Mutating a helical minibinder against a mycobacterial AAA+ ATPase domain

A surface that mixes hydrocarbon with charge poses a double problem: a binder must cover the nonpolar side chains without stranding the charged ones away from water or a partner. The site on this AAA+ ATPase domain-containing protein from Mycobacteriales is such a surface, with nonpolar helix and strand residues lying beside arginine and aspartate.

Target sequence: MRGGIVVGITGPPGAGKTTLARSLVDDFTSTLDPDSVGYVPMDGYHLSNAALDRLGRRDRKGAPDTFDVAGFVATLRRIADGGETVYAPDFDHTAGEPIAASLIIPATARLVVVEGNYLGLDEPGWRDVRPLLDRLIYVDADDATRRERLLRRHVEAGKSEAEARAWIATVDDPNAGLITGTRSRADTIIA

Starting binder, 82 residues: MEELRELLRELKRYIKALEEKIESKKFDEVSEEELDAAEDYYSEWFRKHPKYKILYILVMAFLERARENFEAAKEKYEKELQ

The two are predicted to dock like this:
Amino acid sequence: MRGGIVVGITGPPGAGKTTLARSLVDDFTSTLDPDSVGYVPMDGYHLSNAALDRLGRRDRKGAPDTFDVAGFVATLRRIADGGETVYAPDFDHTAGEPIAASLIIPATARLVVVEGNYLGLDEPGWRDVRPLLDRLIYVDADDATRRERLLRRHVEAGKSEAEARAWIATVDDPNAGLITGTRSRADTIIA
Amino acid sequence: MEELRELLRELKRYIKALEEKIESKKFDEVSEEELDAAEDYYSEWFRKHPKYKILYILVMAFLERARENFEAAKEKYEKELQ
């Protein structure tokens, strides 16, 4: 028998993907049981800051080529095959680094929620993600709302307001443009 | 809220019942019409509760997987009898 269902939640930065993903995990955990639900954030597959520096990509952290996409795909493949416990990385937003083997996806999982910006991206490496998802949900938000949330998030993480606005303009907004192009690959869009 | 939780508990019971039929090899106790009726029941429920759009997608994914597993197990069992 195939394992549990794998549901992706995608959308541009600041759209509310993580909030939705955690809400689904909480709802199903409270109703089914904790051993029936897994969560895999794409953010755990960020390259480390040291690796990004070595590749000259630190100034574009968050772009598609700043992640270990092959590692992410390999993890999703193991989850889709089912029958084993899978350990996935999380991301420490204070340190700005991935943390290996932080999340437990039980062998008994009936639902695995996968959340990240590029789940629908049709580029080498990333295009292998979509076939591993049973459903893909795109979370939309208007640009003003999304940018306001991002500004608050960056300031809370330690950036000055000026630094945060510059990062949104030069990094977050171009990435959002790529992600908006993936709407048509989702099974549903929610605002 | 409470109606949503009840729906999810009902879904869990339905899926588990199908799994028990697979495990005991009682494939002839579940007809195609019964599988269709279950899917129609949940689809109709969400038609009447359109605010639960995300849940609809998940519930139908659970039903699809359960049916796929049942049909695959049935096919395997029938081949082994040949």

None of these binders has been made or assayed; all structures and outcomes are predictions. The binder meets the target through helices 1 and 3. Each variant is built from, and compared with, the best design so far, called the incumbent. Mutations always refer to the binder.

1. L8T/E19L/F62L/E64K scores far below the starting design. The smaller side chains at position 8 in helix 1 and position 62 in helix 3 both lose contact with target F28. Leucine cannot keep the salt bridge from E19 to target R110, and E64K replaces a salt bridge to target R135 with like charges at close range. Packing and charge pairing suffer together, so no single mutation can be blamed.

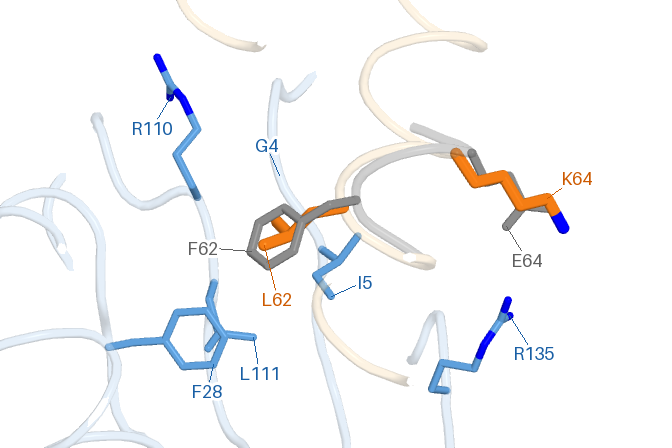
F62L and E64K near target F28, R110 and R135, with old side chains in gray, new ones in orange and target residues in blue. These views use one predicted model apiece and draw its polar contacts as dashes; the text goes by what most predictions agree on, which may be fewer bonds.

2. With L8F/I57F/L58M, predicted binding is greatly reduced. Both phenylalanines keep their predecessors' partners, and M58 in helix 3 additionally reaches target L111. Nearby, however, binder I54 exchanges target L24 for I137, and binder L55 leaves target F28. The bulkier or longer side chains may be displacing their neighbors from the target helix.

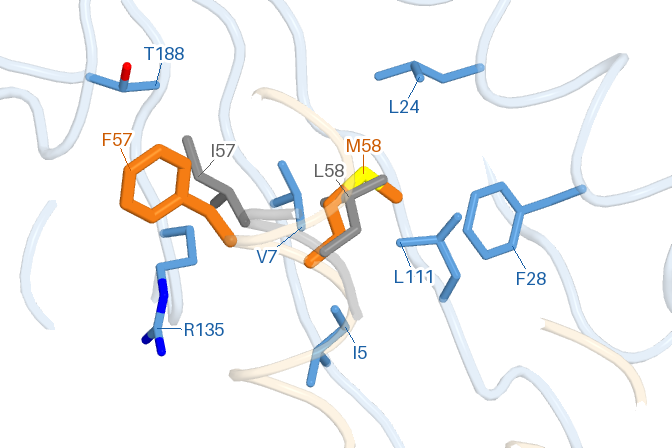
L58M and I57F among target V7, L24, F28, L111, R135 and T188.

3. The modelled interface deteriorates sharply with I57D/A61W/F62W/R65Y. The variant cannot be placed reliably, so only the old contacts guide interpretation. In the incumbent, I57 lies against target R135 and T188, A61 and F62 cover target I5, and R65 pairs with target D134. Adjacent tryptophans could crowd this face of helix 3, while tyrosine gives up the positive charge.

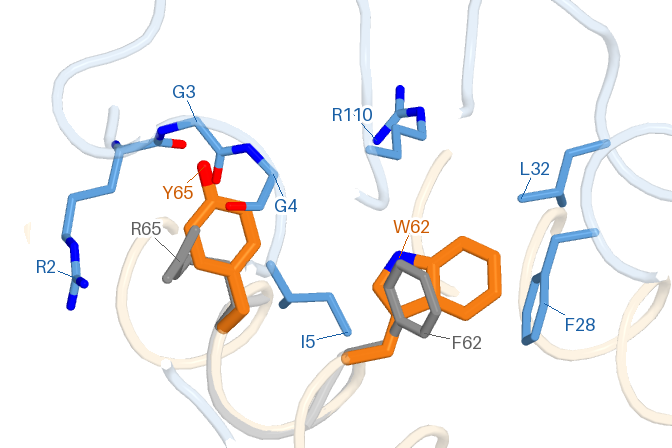
R65Y and F62W, superimposed on the incumbent's pose, near target R2, I5, F28 and R110.

4. L8F/E19Q/E64K/R65I also scores far below the incumbent, and no dependable binding geometry emerges. The mutations remove or reverse the charges that pair with target R110, R135 and D134, and enlarge the side chain beside target F28. Lost charge complementarity is a plausible cause.

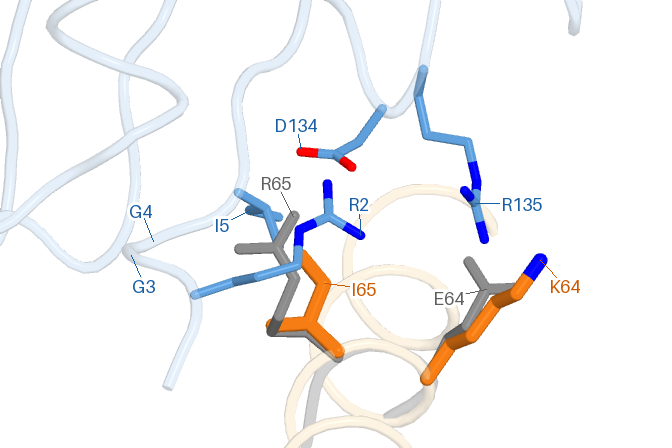
R65I and E64K, overlaid on the incumbent's pose, beside target R2, D134 and R135.

5. Predicted affinity rises with E10S/I57V/R65K. Lysine at 65 keeps the salt bridge to target D134 and the contact with target I5. It gives up arginine's hydrogen bonds to the backbone of target G3 and G4, but also ends a close approach to the positive target R2. Relief of that repulsion may help, although binder E68 loses its own bridge to R2. V57 adds contact with target I137, while position 10 has no lasting partner before or after. All three mutations pass into the new incumbent.

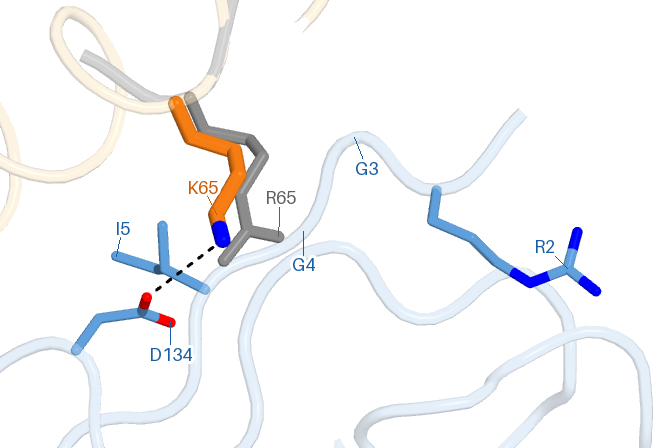
R65K beside target R2, G3, G4, I5 and D134.

6. For L8S/L58W/F62I/N69Q, predicted affinity falls steeply, and the binder's placement becomes uncertain. The incumbent's L58 sits among target V7, L24, F28 and L111, where tryptophan may be too large. Serine also withdraws nonpolar surface from target F28, and isoleucine replaces the ring lying on target I5 and R110. N69 only grazes the target, so its replacement seems a less likely cause.

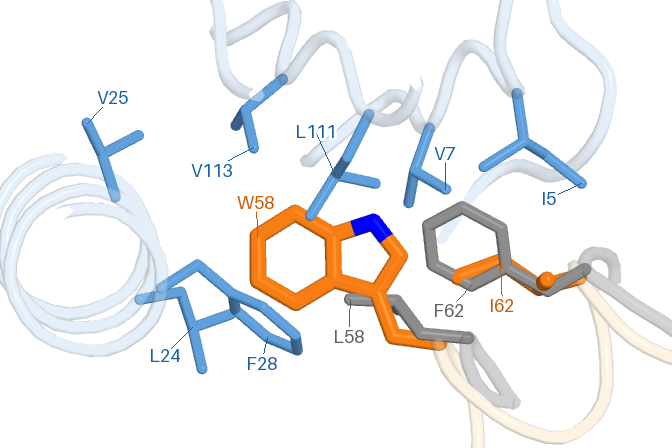
L58W and F62I among target I5, V7, L24, F28 and L111.

7. K12M improves the modelled interface. In the incumbent, this helix 1 lysine forms a salt bridge with target D33. Methionine instead rests against target L32 and R110, while binder K53 loses a hydrogen bond to the backbone of target I189. Because the mutation is made alone, the gain belongs to it, and suggests that flexible nonpolar packing is worth more here than an ion pair competing with water. M12 is carried forward.

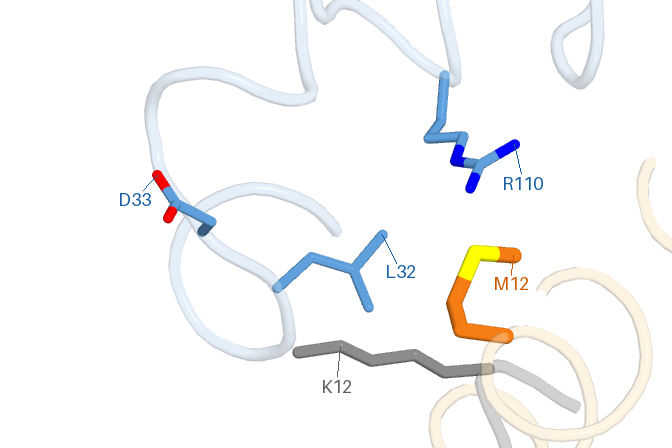
K12M beside target L32, D33 and R110.

8. L58K greatly reduces predicted binding, leaving no trustworthy model of the complex. Leucine here contacts target I5, V7, F28 and L111, all nonpolar. A lysine in its place would have to shed water without finding a countercharge, which probably explains why this one mutation is so costly.

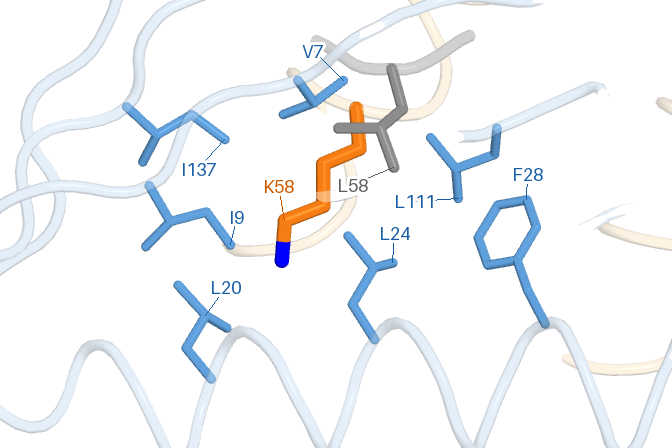
L58K among target V7, L20, L24, F28 and L111.

9. L8I/S43A/K53P/L55I scores above the incumbent and replaces it. Isoleucine at 8 retains target F28 and T31 and adds L32, and binder F62 gains target L111. I55 only brushes target L24 and F28, whereas leucine packed against F28. Position 43 in helix 2 and position 53 in helix 3 make no sustained contact in either design. A closer fit at position 8 is a reasonable explanation, but effects on the binder's own fold cannot be excluded.

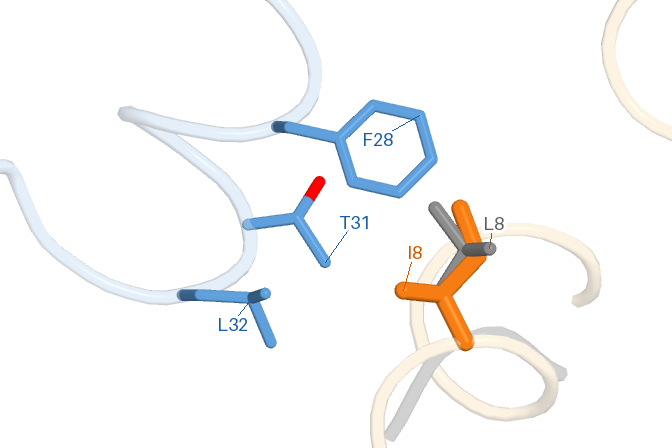
L8I against target F28, T31 and L32.

10. I22V leaves predicted binding essentially unchanged. Neither side chain at this helix 1 position touches the target consistently, so removing a methyl group appears to matter little. The incumbent keeps I22.

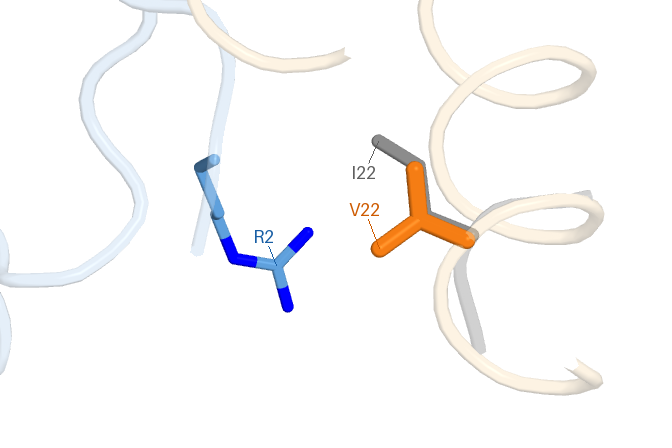
I22V shown with target R2.

11. With R9S/E19D/E23Y, the modelled interface deteriorates markedly. R9 lies against target T31 and hydrogen-bonds to its backbone; serine does neither. Aspartate at 19 preserves the negative charge but loses the salt bridge to target R110, presumably because it is one methylene shorter. Position 23 stays out of steady contact. The likely cost is weaker anchoring along helix 1.

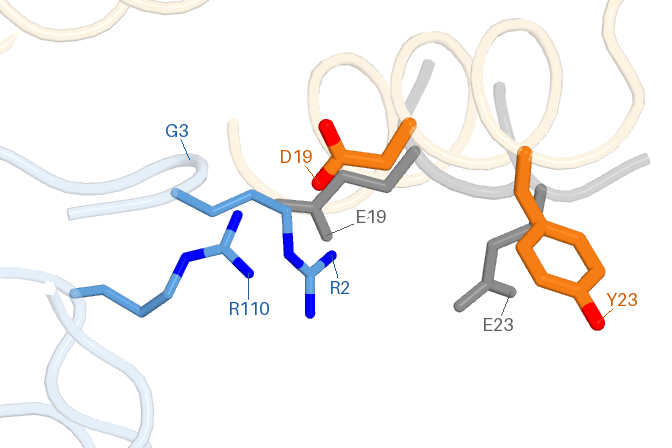
E19D and E23Y shown with target R2, G3 and R110.

12. I54N/V57I/E64R causes a large fall in predicted affinity. I54 spans target L20, L24 and I190, whereas the polar asparagine keeps only L20. Arginine at 64 still touches target R135 but presents a like charge where glutamate formed a salt bridge. Residue 57 shifts to target I137 and I190, and binder L58 and A61 lose target I5. Both poorer nonpolar coverage and repulsion may contribute.

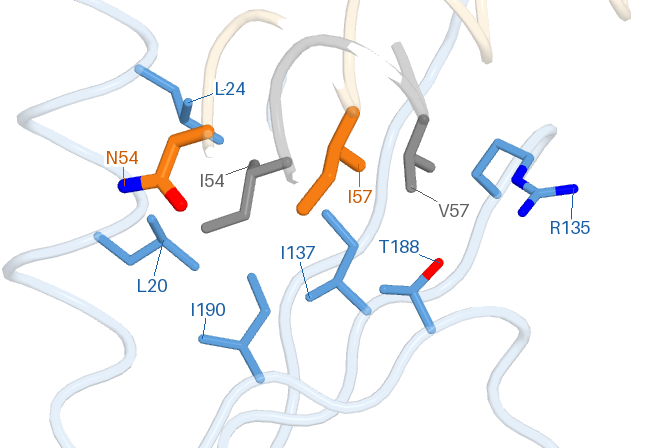
I54N and V57I near target L20, L24, I137 and I190.

13. I8W/V57I/A61Q/E64D scores far below the incumbent. Positions 8 and 57 keep their partners, and Q61 even gains a hydrogen bond to target R135. The shorter D64, however, loses the salt bridge to that arginine, and binder L58 loses target I5 and F28. Extra bulk at 8 or 61 may lift the binder from the nonpolar surface, at a cost that a new hydrogen bond does not repay.

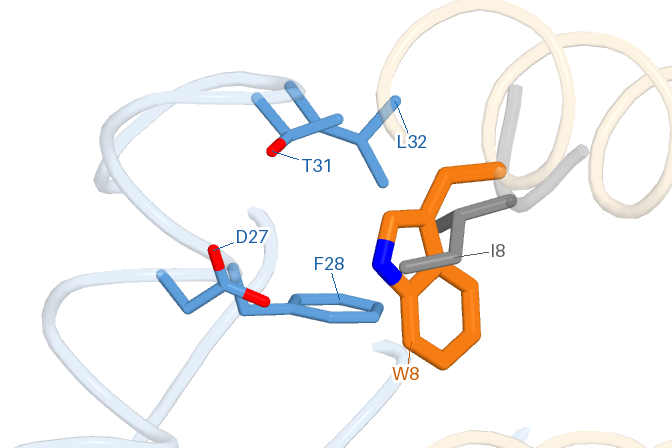
I8W beside target D27, F28, T31 and L32.

14. Predicted binding is much reduced by R5Y/I8F/V57I/F62Y. Tyrosine at 62 forms a hydrogen bond to the backbone of target R110 but leaves target F28 and L111. Binder F8 and M12 both lack contact with target L32, binder L58 loses target L24, and binder R9 loses its hydrogen bond. Positions 5 and 57 keep their partners. Once more, a polar gain accompanies a wider loss of packing.

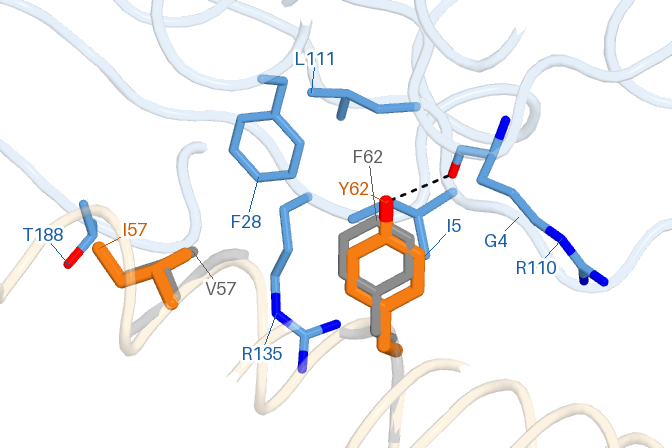
F62Y and V57I near target I5, F28, R110, L111 and R135.

15. V57I alone scores about level with the incumbent, which is retained. Both side chains lie against target R135 and T188. This suggests that the losses in variants 12 to 14 arise from the accompanying mutations, and that I57V may contribute little to the gain in variant 5.

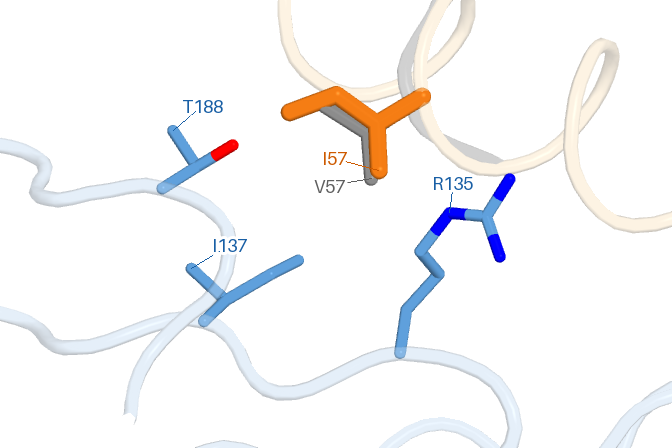
V57I beside target R135, I137 and T188.

16. With V57T, predicted affinity holds roughly steady. Threonine resembles valine in shape, but carries a hydroxyl, and a hydrogen bond to target T188 replaces the earlier packing. Binder L58 loses target L111, and binder F62 loses target F28. The gain and losses may offset one another, and V57 stays.

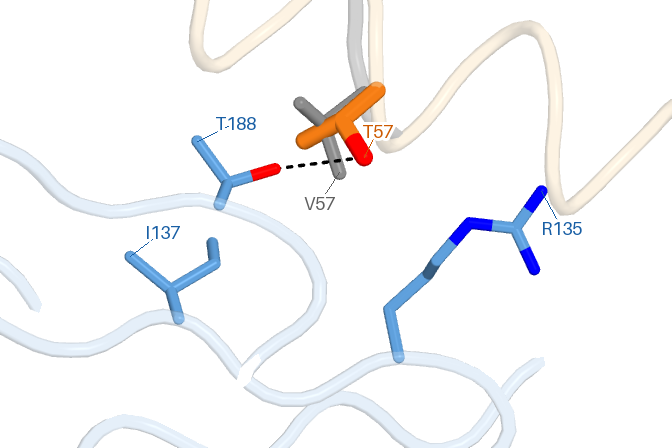
V57T beside target R135, I137 and T188.

The best design overall is variant 9, which carries L8I/E10S/K12M/S43A/K53P/L55I/I57V/R65K. It scores far above the starting binder, and its interface is predicted with confidence.

Final sequence: MEELRELIRSLMRYIKALEEKIESKKFDEVSEEELDAAEDYYAEWFRKHPKYPIIYVLVMAFLEKARENFEAAKEKYEKELQ

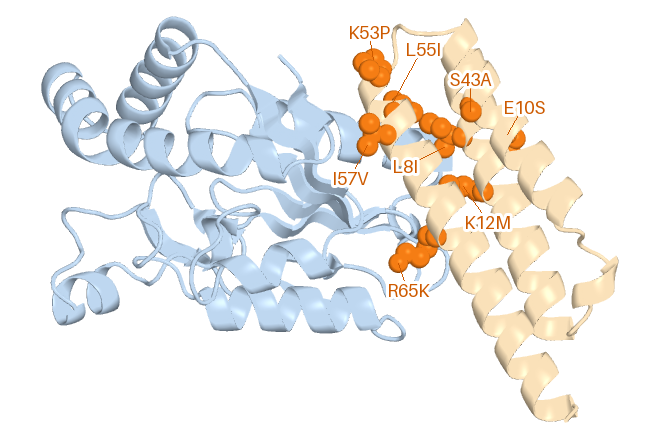
The final complex, with the target in pale blue, the binder in pale orange and side chains that differ from the start as orange spheres.

The predictions favor a closely fitted nonpolar center on binder helix 3. I54 covers target L20, L24 and I190, while L58, a small A61 and an aromatic F62 together cover the surface around target I5, V7, F28 and L111. From helix 1, I8 and M12 extend this coverage to target L32. The evidence is most direct for leucine at 58 and methionine at 12, each preferred to lysine in a single mutation. Position 57 is more tolerant, accepting valine, isoleucine or threonine.

Around that center, the models favor charged side chains with sufficient reach: E19 for target R110, E64 for target R135, K65 for target D134, and R9 for the backbone of target T31. They argue most clearly against burying a charge at 58. With less certainty, because these mutations come in groups, they also disfavor aromatic bulk at 8 or 58, large residues at 61, a polar residue at 54, shortened acids at 19 or 64, and a positive charge facing target R135.